# Side-chain swaps in a minibinder against a Chloroflexota diphosphokinase

The target was 2-amino-4-hydroxy-6-hydroxymethyldihydropteridine diphosphokinase from Chloroflexota, an enzyme of folate biosynthesis. The site comprised an exposed strand edge, a neighboring helix and the surrounding loops.

Target sequence, possibly one domain of the protein: MDQSVEITLALGTNIGNKLQNLLSCLECINEQIGPIHKMSSIYQTEPWGNPNQDQFYNMVISGGTHLSPLALLRSLKNIETDLGRVTTEERYQPRIIDIDIIYYGNASINLSEPDLTIPHPFLQDREFVLIPLKEIQPLKLHPLLKYLPSELLNLLGEHPQTDIIMSSSGLINLQNS

Starting binder, 64 residues: MEIKEFELTREKALALIEILVMEYRNISELVGINDQENEKGEDEILVHFLMKDGSQILYRIVIR

All structures and binding effects described here were computed, and none was measured. At each step, a script applied one or more swaps to the baseline, meaning the best design so far. Residues belong to the binder unless labeled as the target's.

In the starting model, V31, I33 and D35 in strand 2 formed backbone hydrogen bonds with target S108 and N110. Helix 1 lay across target S68, L70 and R74.

## Helix 1 and the sheet beside it

Step 1 introduced E18→H + M22→I + V31→I + I33→L. E18 had rested on target L70 and formed a salt bridge with target R74, while M22 met target S68. V31 and I33 paired with the target strand, I33 also covering target I109 and L111. The variant was predicted to bind worse and was dropped. Strand pairing survived, but H18 exchanged its contacts for a hydrogen bond to target S68, and I45 lost its packing against target L111. These losses may have outweighed gains such as I22 reaching target L67, although no swap was isolated.

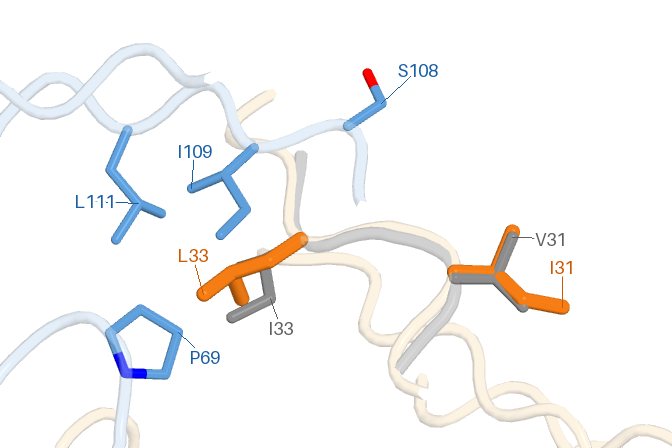
I33→L and V31→I near target S108, I109 and L111, with old side chains gray, new ones orange and target residues blue. The close-ups each come from a single predicted structure, whose polar contacts are dashed; the description keeps to bonds found in a majority of the models.

Step 2 combined E18→W + M22→Y + R25→Y + K52→F. E18 and M22 had engaged target S68, L70 and R74, while K52 lay against target M1 and R25 grazed it. One would expect this variant to bind far more weakly than the baseline, which was retained. The model could not place it reliably, so its contacts were unknown. The aromatic rings may have been too bulky, and tryptophan could not supply the charge of E18.

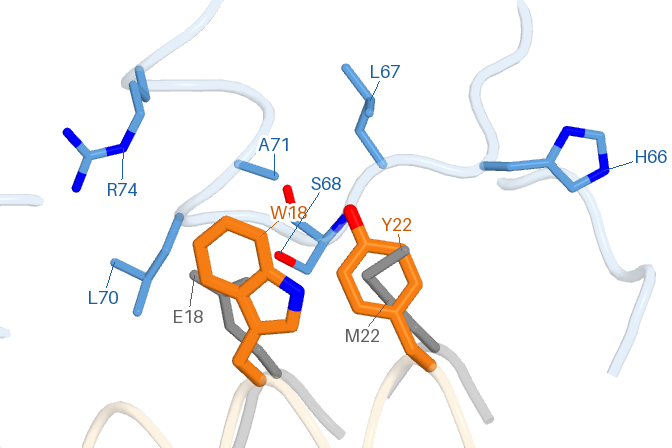
M22→Y and E18→W beside target H66, S68, L70 and R74.

Step 3 made I45→Q in strand 3, where isoleucine had leaned on target L111. The modeled complex suggested that the swap loosened binding, and I45 stayed. Q45 only brushed that leucine. Despite some new contacts along helix 1, a polar amide was probably a poor substitute for a hydrophobic side chain here.

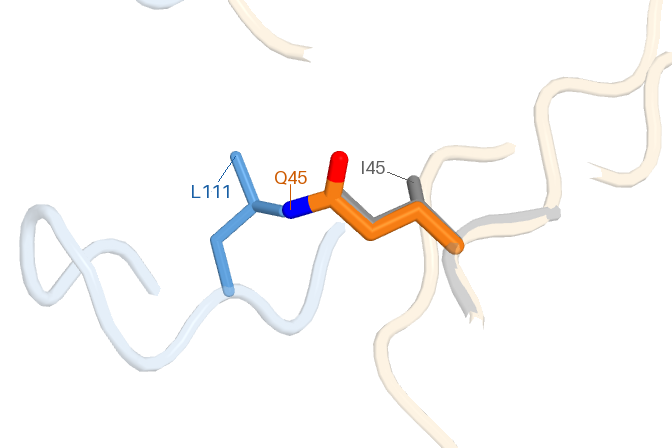
I45→Q next to target L111.

Step 4 applied I27→T + S28→I at the entry to strand 2, where both residues had skimmed target M1. In simulations, the variant was predicted to bind less favorably than the baseline, and it was set aside. Neither new residue held a consistent contact, and L30 lost target P69 and A107. A shift at the start of the strand may have unseated that leucine.

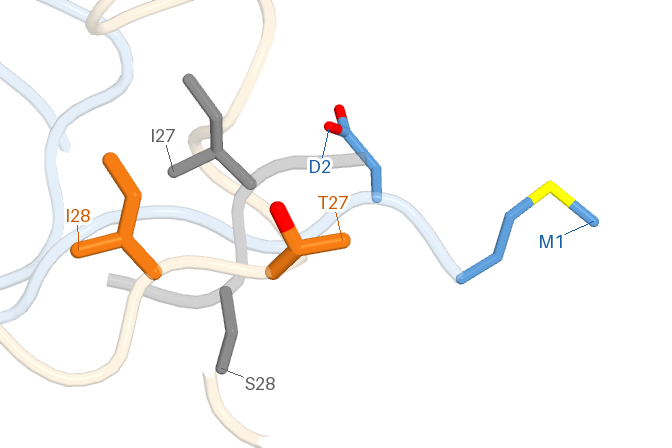
I27→T and S28→I near target M1 and D2.

Step 5 tested E18→D, shortening the acid that had contacted target L70 and R74. What it produced in the model was tighter binding, and it became the baseline. D18 kept both interactions and added a hydrogen bond to target S68. R10 also gained a salt bridge with target E113, while V21 and M22 reached target P69 and L67, respectively. The shorter side chain probably let the helix settle more snugly without giving up the charge pair.

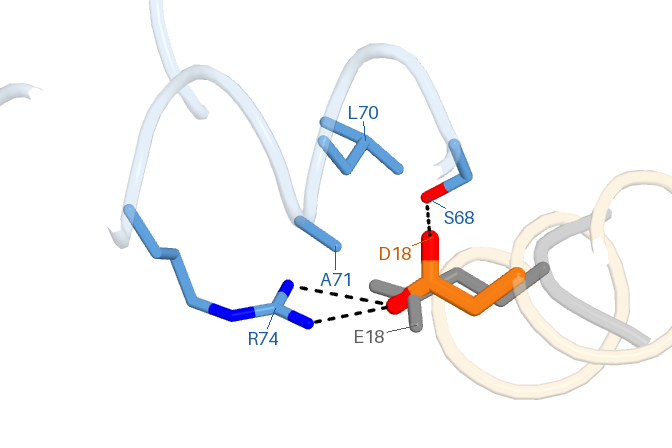
E18→D among target S68, L70, A71 and R74.

## Strand 2 and the helix face

Step 6 paired S28→A + G32→S, at positions that had made only glancing contact with target Q3 and S108, respectively. The variant was predicted to bind better, and both swaps were carried forward. S32 settled against target S108, whereas A28 had no stable partner. R25 gained target Q3, though M22 lost target L67 and S68, and L30 lost target P69. Serine generally suits a strand better than flexible glycine and may have steadied the pairing, but its contribution could not be separated from that of A28.

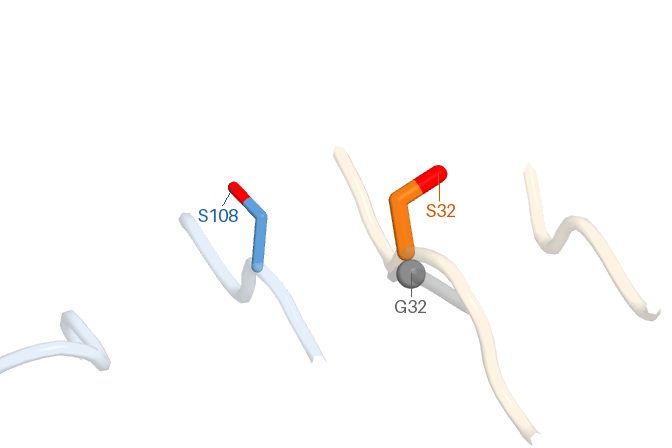
G32→S beside target S108.

Step 7 made M22→Q, where methionine by then only grazed target H66. One would expect the variant to bind about as tightly as the baseline, which stayed in place. Q22 was similarly peripheral, and L30 regained target P69. Position 22 apparently did not need a hydrophobic side chain in this background.

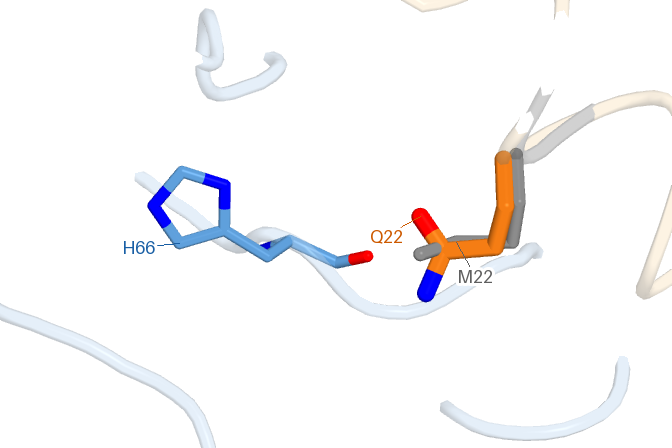
M22→Q near target H66.

Step 8 introduced E7→K + L14→E + D18→E + N34→K. L14 had nestled against target L70 and P114, and D18 had engaged target S68 and L70. N34 skimmed target N110, while E7 had no regular partner. The modeled complex suggested that binding loosened greatly, and the set was discarded. E14 merely brushed target E113 and P114, and E18 kept the hydrogen bond to target S68 but lost target L70. Neither lysine made a substantial contact. Placing a charge against a hydrophobic patch while undoing the favorable shortening at position 18 was the likely cost.

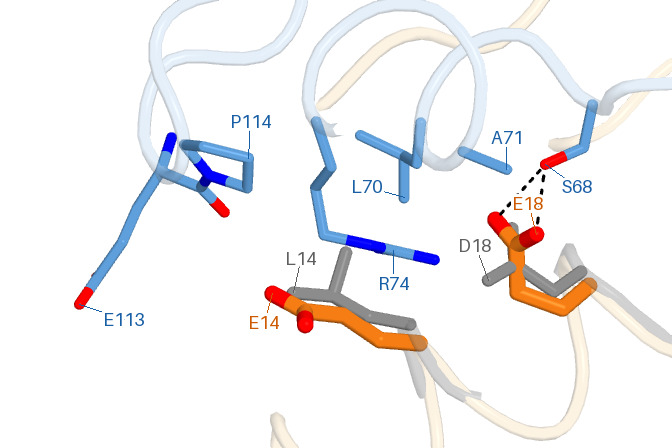
D18→E and L14→E with target S68, L70, R74 and P114.

Step 9 applied E29→R + K52→R to residues that had lightly touched target N106 and Q3, respectively. Simulations of the complex predicted that the variant would bind less favorably than the baseline, and it was not kept. R29 had no lasting contact, R52 remained marginal, and N34 gained a hydrogen bond to target N110. These contacts did not explain the decline.

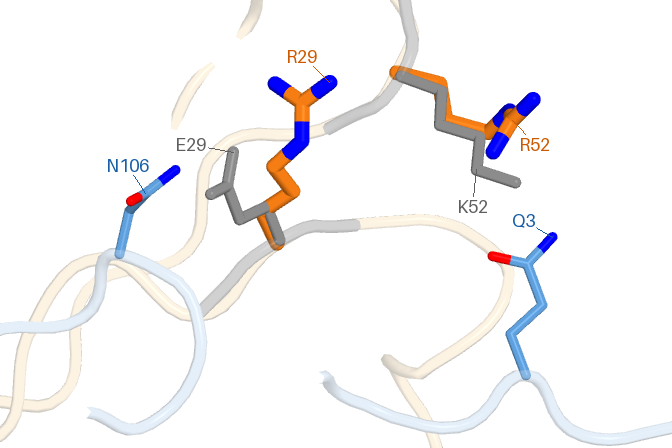
K52→R and E29→R near target Q3 and N106.

Step 10 combined M22→E + D35→E. M22 had grazed target H66, while D35 paired with the backbone of target N110, lay against target L111 and hydrogen-bonded to target S112. What the pair produced was tighter predicted binding, and it became the baseline. E35 preserved all the aspartate's interactions, and E22 had no steady partner. I17 and L30 gained target L70 and P69, respectively, while S32 lost target S108. The longer acid or the added negative charge may have adjusted the fit, but neither swap could be credited alone.

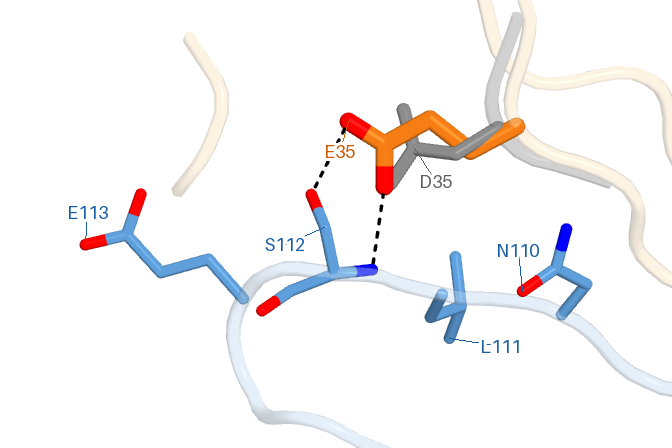
D35→E alongside target N110, L111, S112 and E113.

## The rim and the ends of helix 1

Step 11 made E5→N in strand 1, at a position with no persistent target contact. The variant was predicted to bind about as well, and E5 was retained. N5 also stayed clear of the target, which probably explained the tolerance.

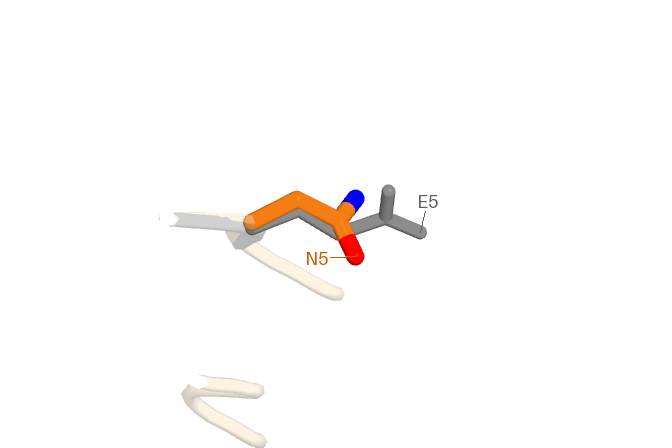
E5→N, with no target residue near enough to be drawn.

Step 12 introduced F6→Y + I19→K + N26→P + N34→I. N26 had rested on target Q3 and hydrogen-bonded to its backbone, N34 had skimmed target N110, and F6 and I19 lay outside the interface. One would expect the variant to bind more tightly than the baseline, and all four swaps were adopted. P26 still met target Q3 but lacked the hydrogen bond, I34 brushed target S108 and N110, and I17 lost target L70. Y6 and K19 made no regular contact. The interface offered no clear explanation, so the benefit may have arisen within the binder, for example from the preference of isoleucine for strands.

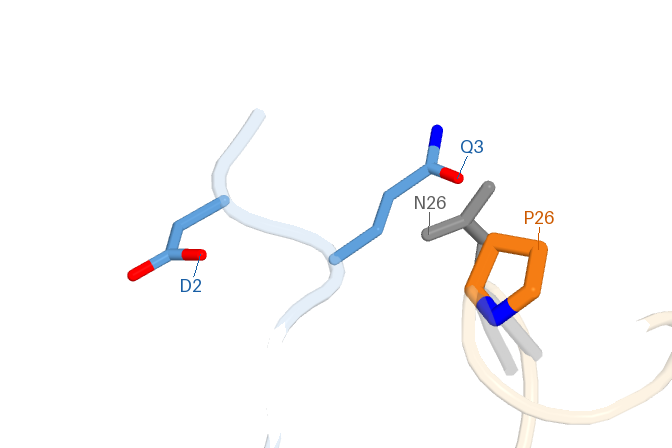
N26→P beside target D2 and Q3.

Step 13 tested R10→K. The arginine had held target E113 through packing, a salt bridge and a hydrogen bond to its backbone. The modeled complex suggested essentially unchanged binding, and R10 stayed. K10 bonded instead to the backbone of target S112, and L14 lost target P114. The particular contacts of arginine thus seemed replaceable, at least by those of another long, basic side chain.

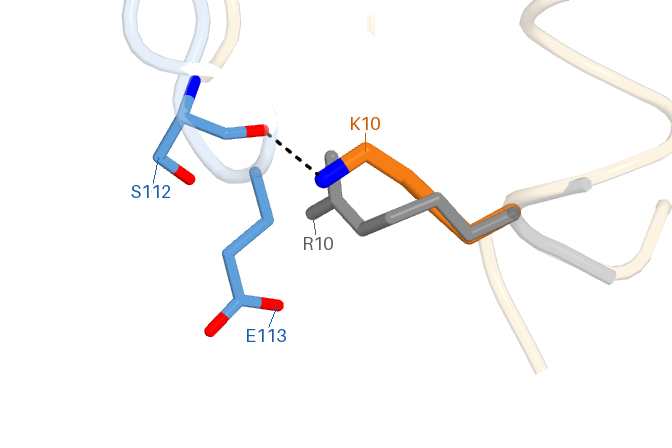
R10→K near target S112 and E113.

Step 14 made the reversion P26→N, removing the proline that had lain against target Q3. In simulations, the variant was predicted to bind about as favorably as the baseline, so P26 remained. N26 hydrogen-bonded to target D2 and the backbone of target Q3, and I17 recovered target L70. The tie implied that the gain in step 12 came mainly from one or more of the other swaps.

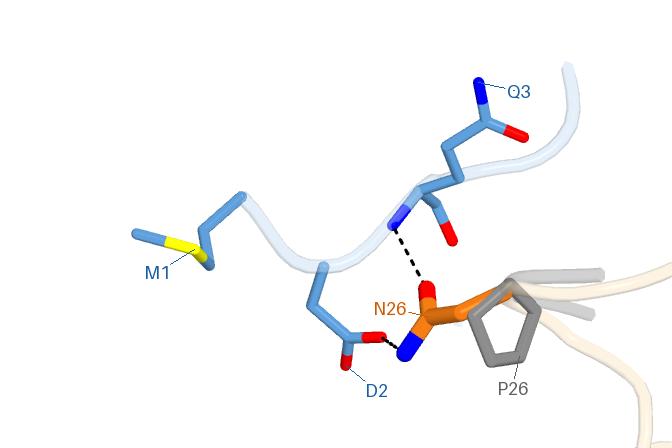
P26→N with target M1, D2 and Q3.

Step 15 paired R25→P + L30→F. R25 had stretched across target Q3 and H66, bonding to the latter's backbone, and L30 had sat against target Y104 and A107. What the pair produced in the model was far weaker binding, and it was rejected. P25 only grazed target Q3, whereas F30 kept the leucine's partners and added target P69 and I109. Proline may have distorted the helix end, or the larger ring may have crowded the interface. In either case, extra contacts were no guarantee of improvement.

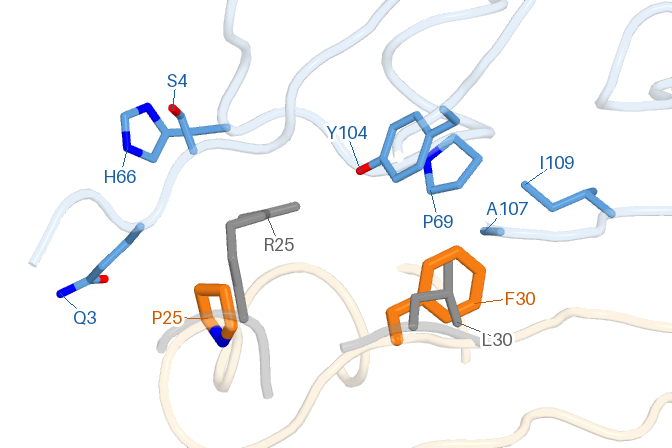
L30→F and R25→P among target Q3, H66, P69, Y104, A107 and I109.

Step 16 applied R25→M + K52→R. R25 had engaged target Q3 and H66, while K52 by then had no stable partner. The variant was predicted to bind about as well, leaving the baseline unchanged. M25 lay along target S4, V5 and H66, R52 hydrogen-bonded to target Q3, and L14 lost target P114. A long, helix-compatible residue seemed sufficient at position 25 even without a charge, although R52 could have masked a loss.

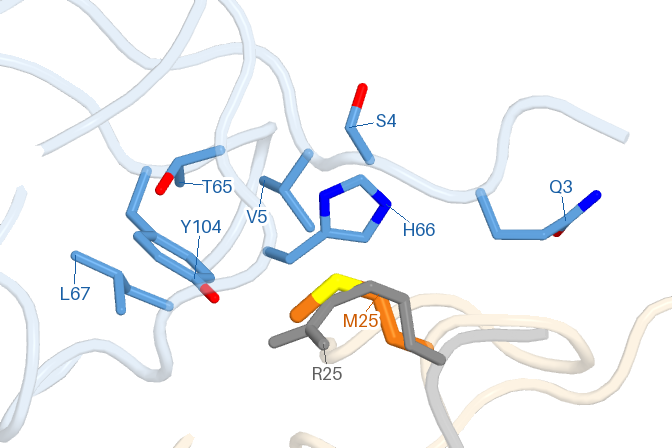
R25→M near target Q3, S4, V5 and H66.

## The interface as a whole

The best design was the baseline established in step 12, carrying F6→Y + E18→D + I19→K + M22→E + N26→P + S28→A + G32→S + N34→I + D35→E. It was predicted to bind far better than the starting binder, and its interface was modeled with confidence.

Final sequence: MEIKEYELTREKALALIDKLVEEYRPIAELVSIIEQENEKGEDEILVHFLMKDGSQILYRIVIR

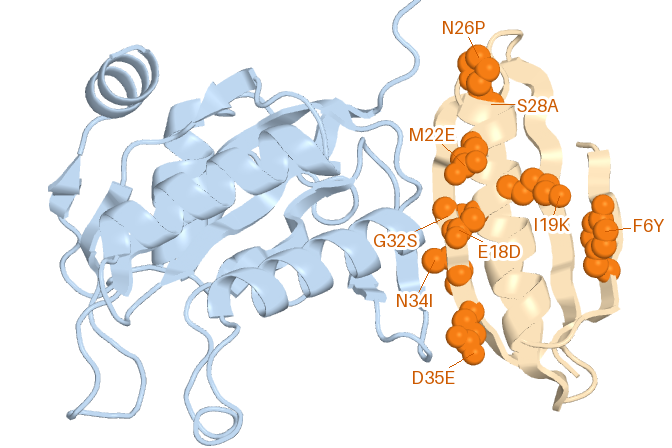
The whole final complex, with the target pale blue, the binder pale orange and side chains that differ from the start as orange spheres.

The predictions favored a binder strand paired with target S108 and N110 through positions 31, 33 and 35, ending in an acid that hydrogen-bonded to target S112. Aliphatic side chains supported it, with L30 against target Y104 and A107, I33 against target I109 and L111, and I45 against target L111. S32, I34 and E35 belonged to favorable sets but were never tested alone.

On the helix, the predictions favored a short acid at position 18, where aspartate engaged target S68, L70 and R74 together. Hydrophobic L14 and V21 flanked it, covering target L70 and P114 on one side and target S68 and P69 on the other. The rim was more permissive, accepting arginine or lysine at 10, polar residues at 22, proline or asparagine at 26, and apparently methionine at 25.

The predictions argued against glutamine at 45 and the longer acid at 18. Less certainly, because the swaps came in groups, they also disfavored an acid at 14, aromatic residues along the helix face, threonine at 27 with isoleucine at 28, arginine at both 29 and 52, and proline at 25 with phenylalanine at 30.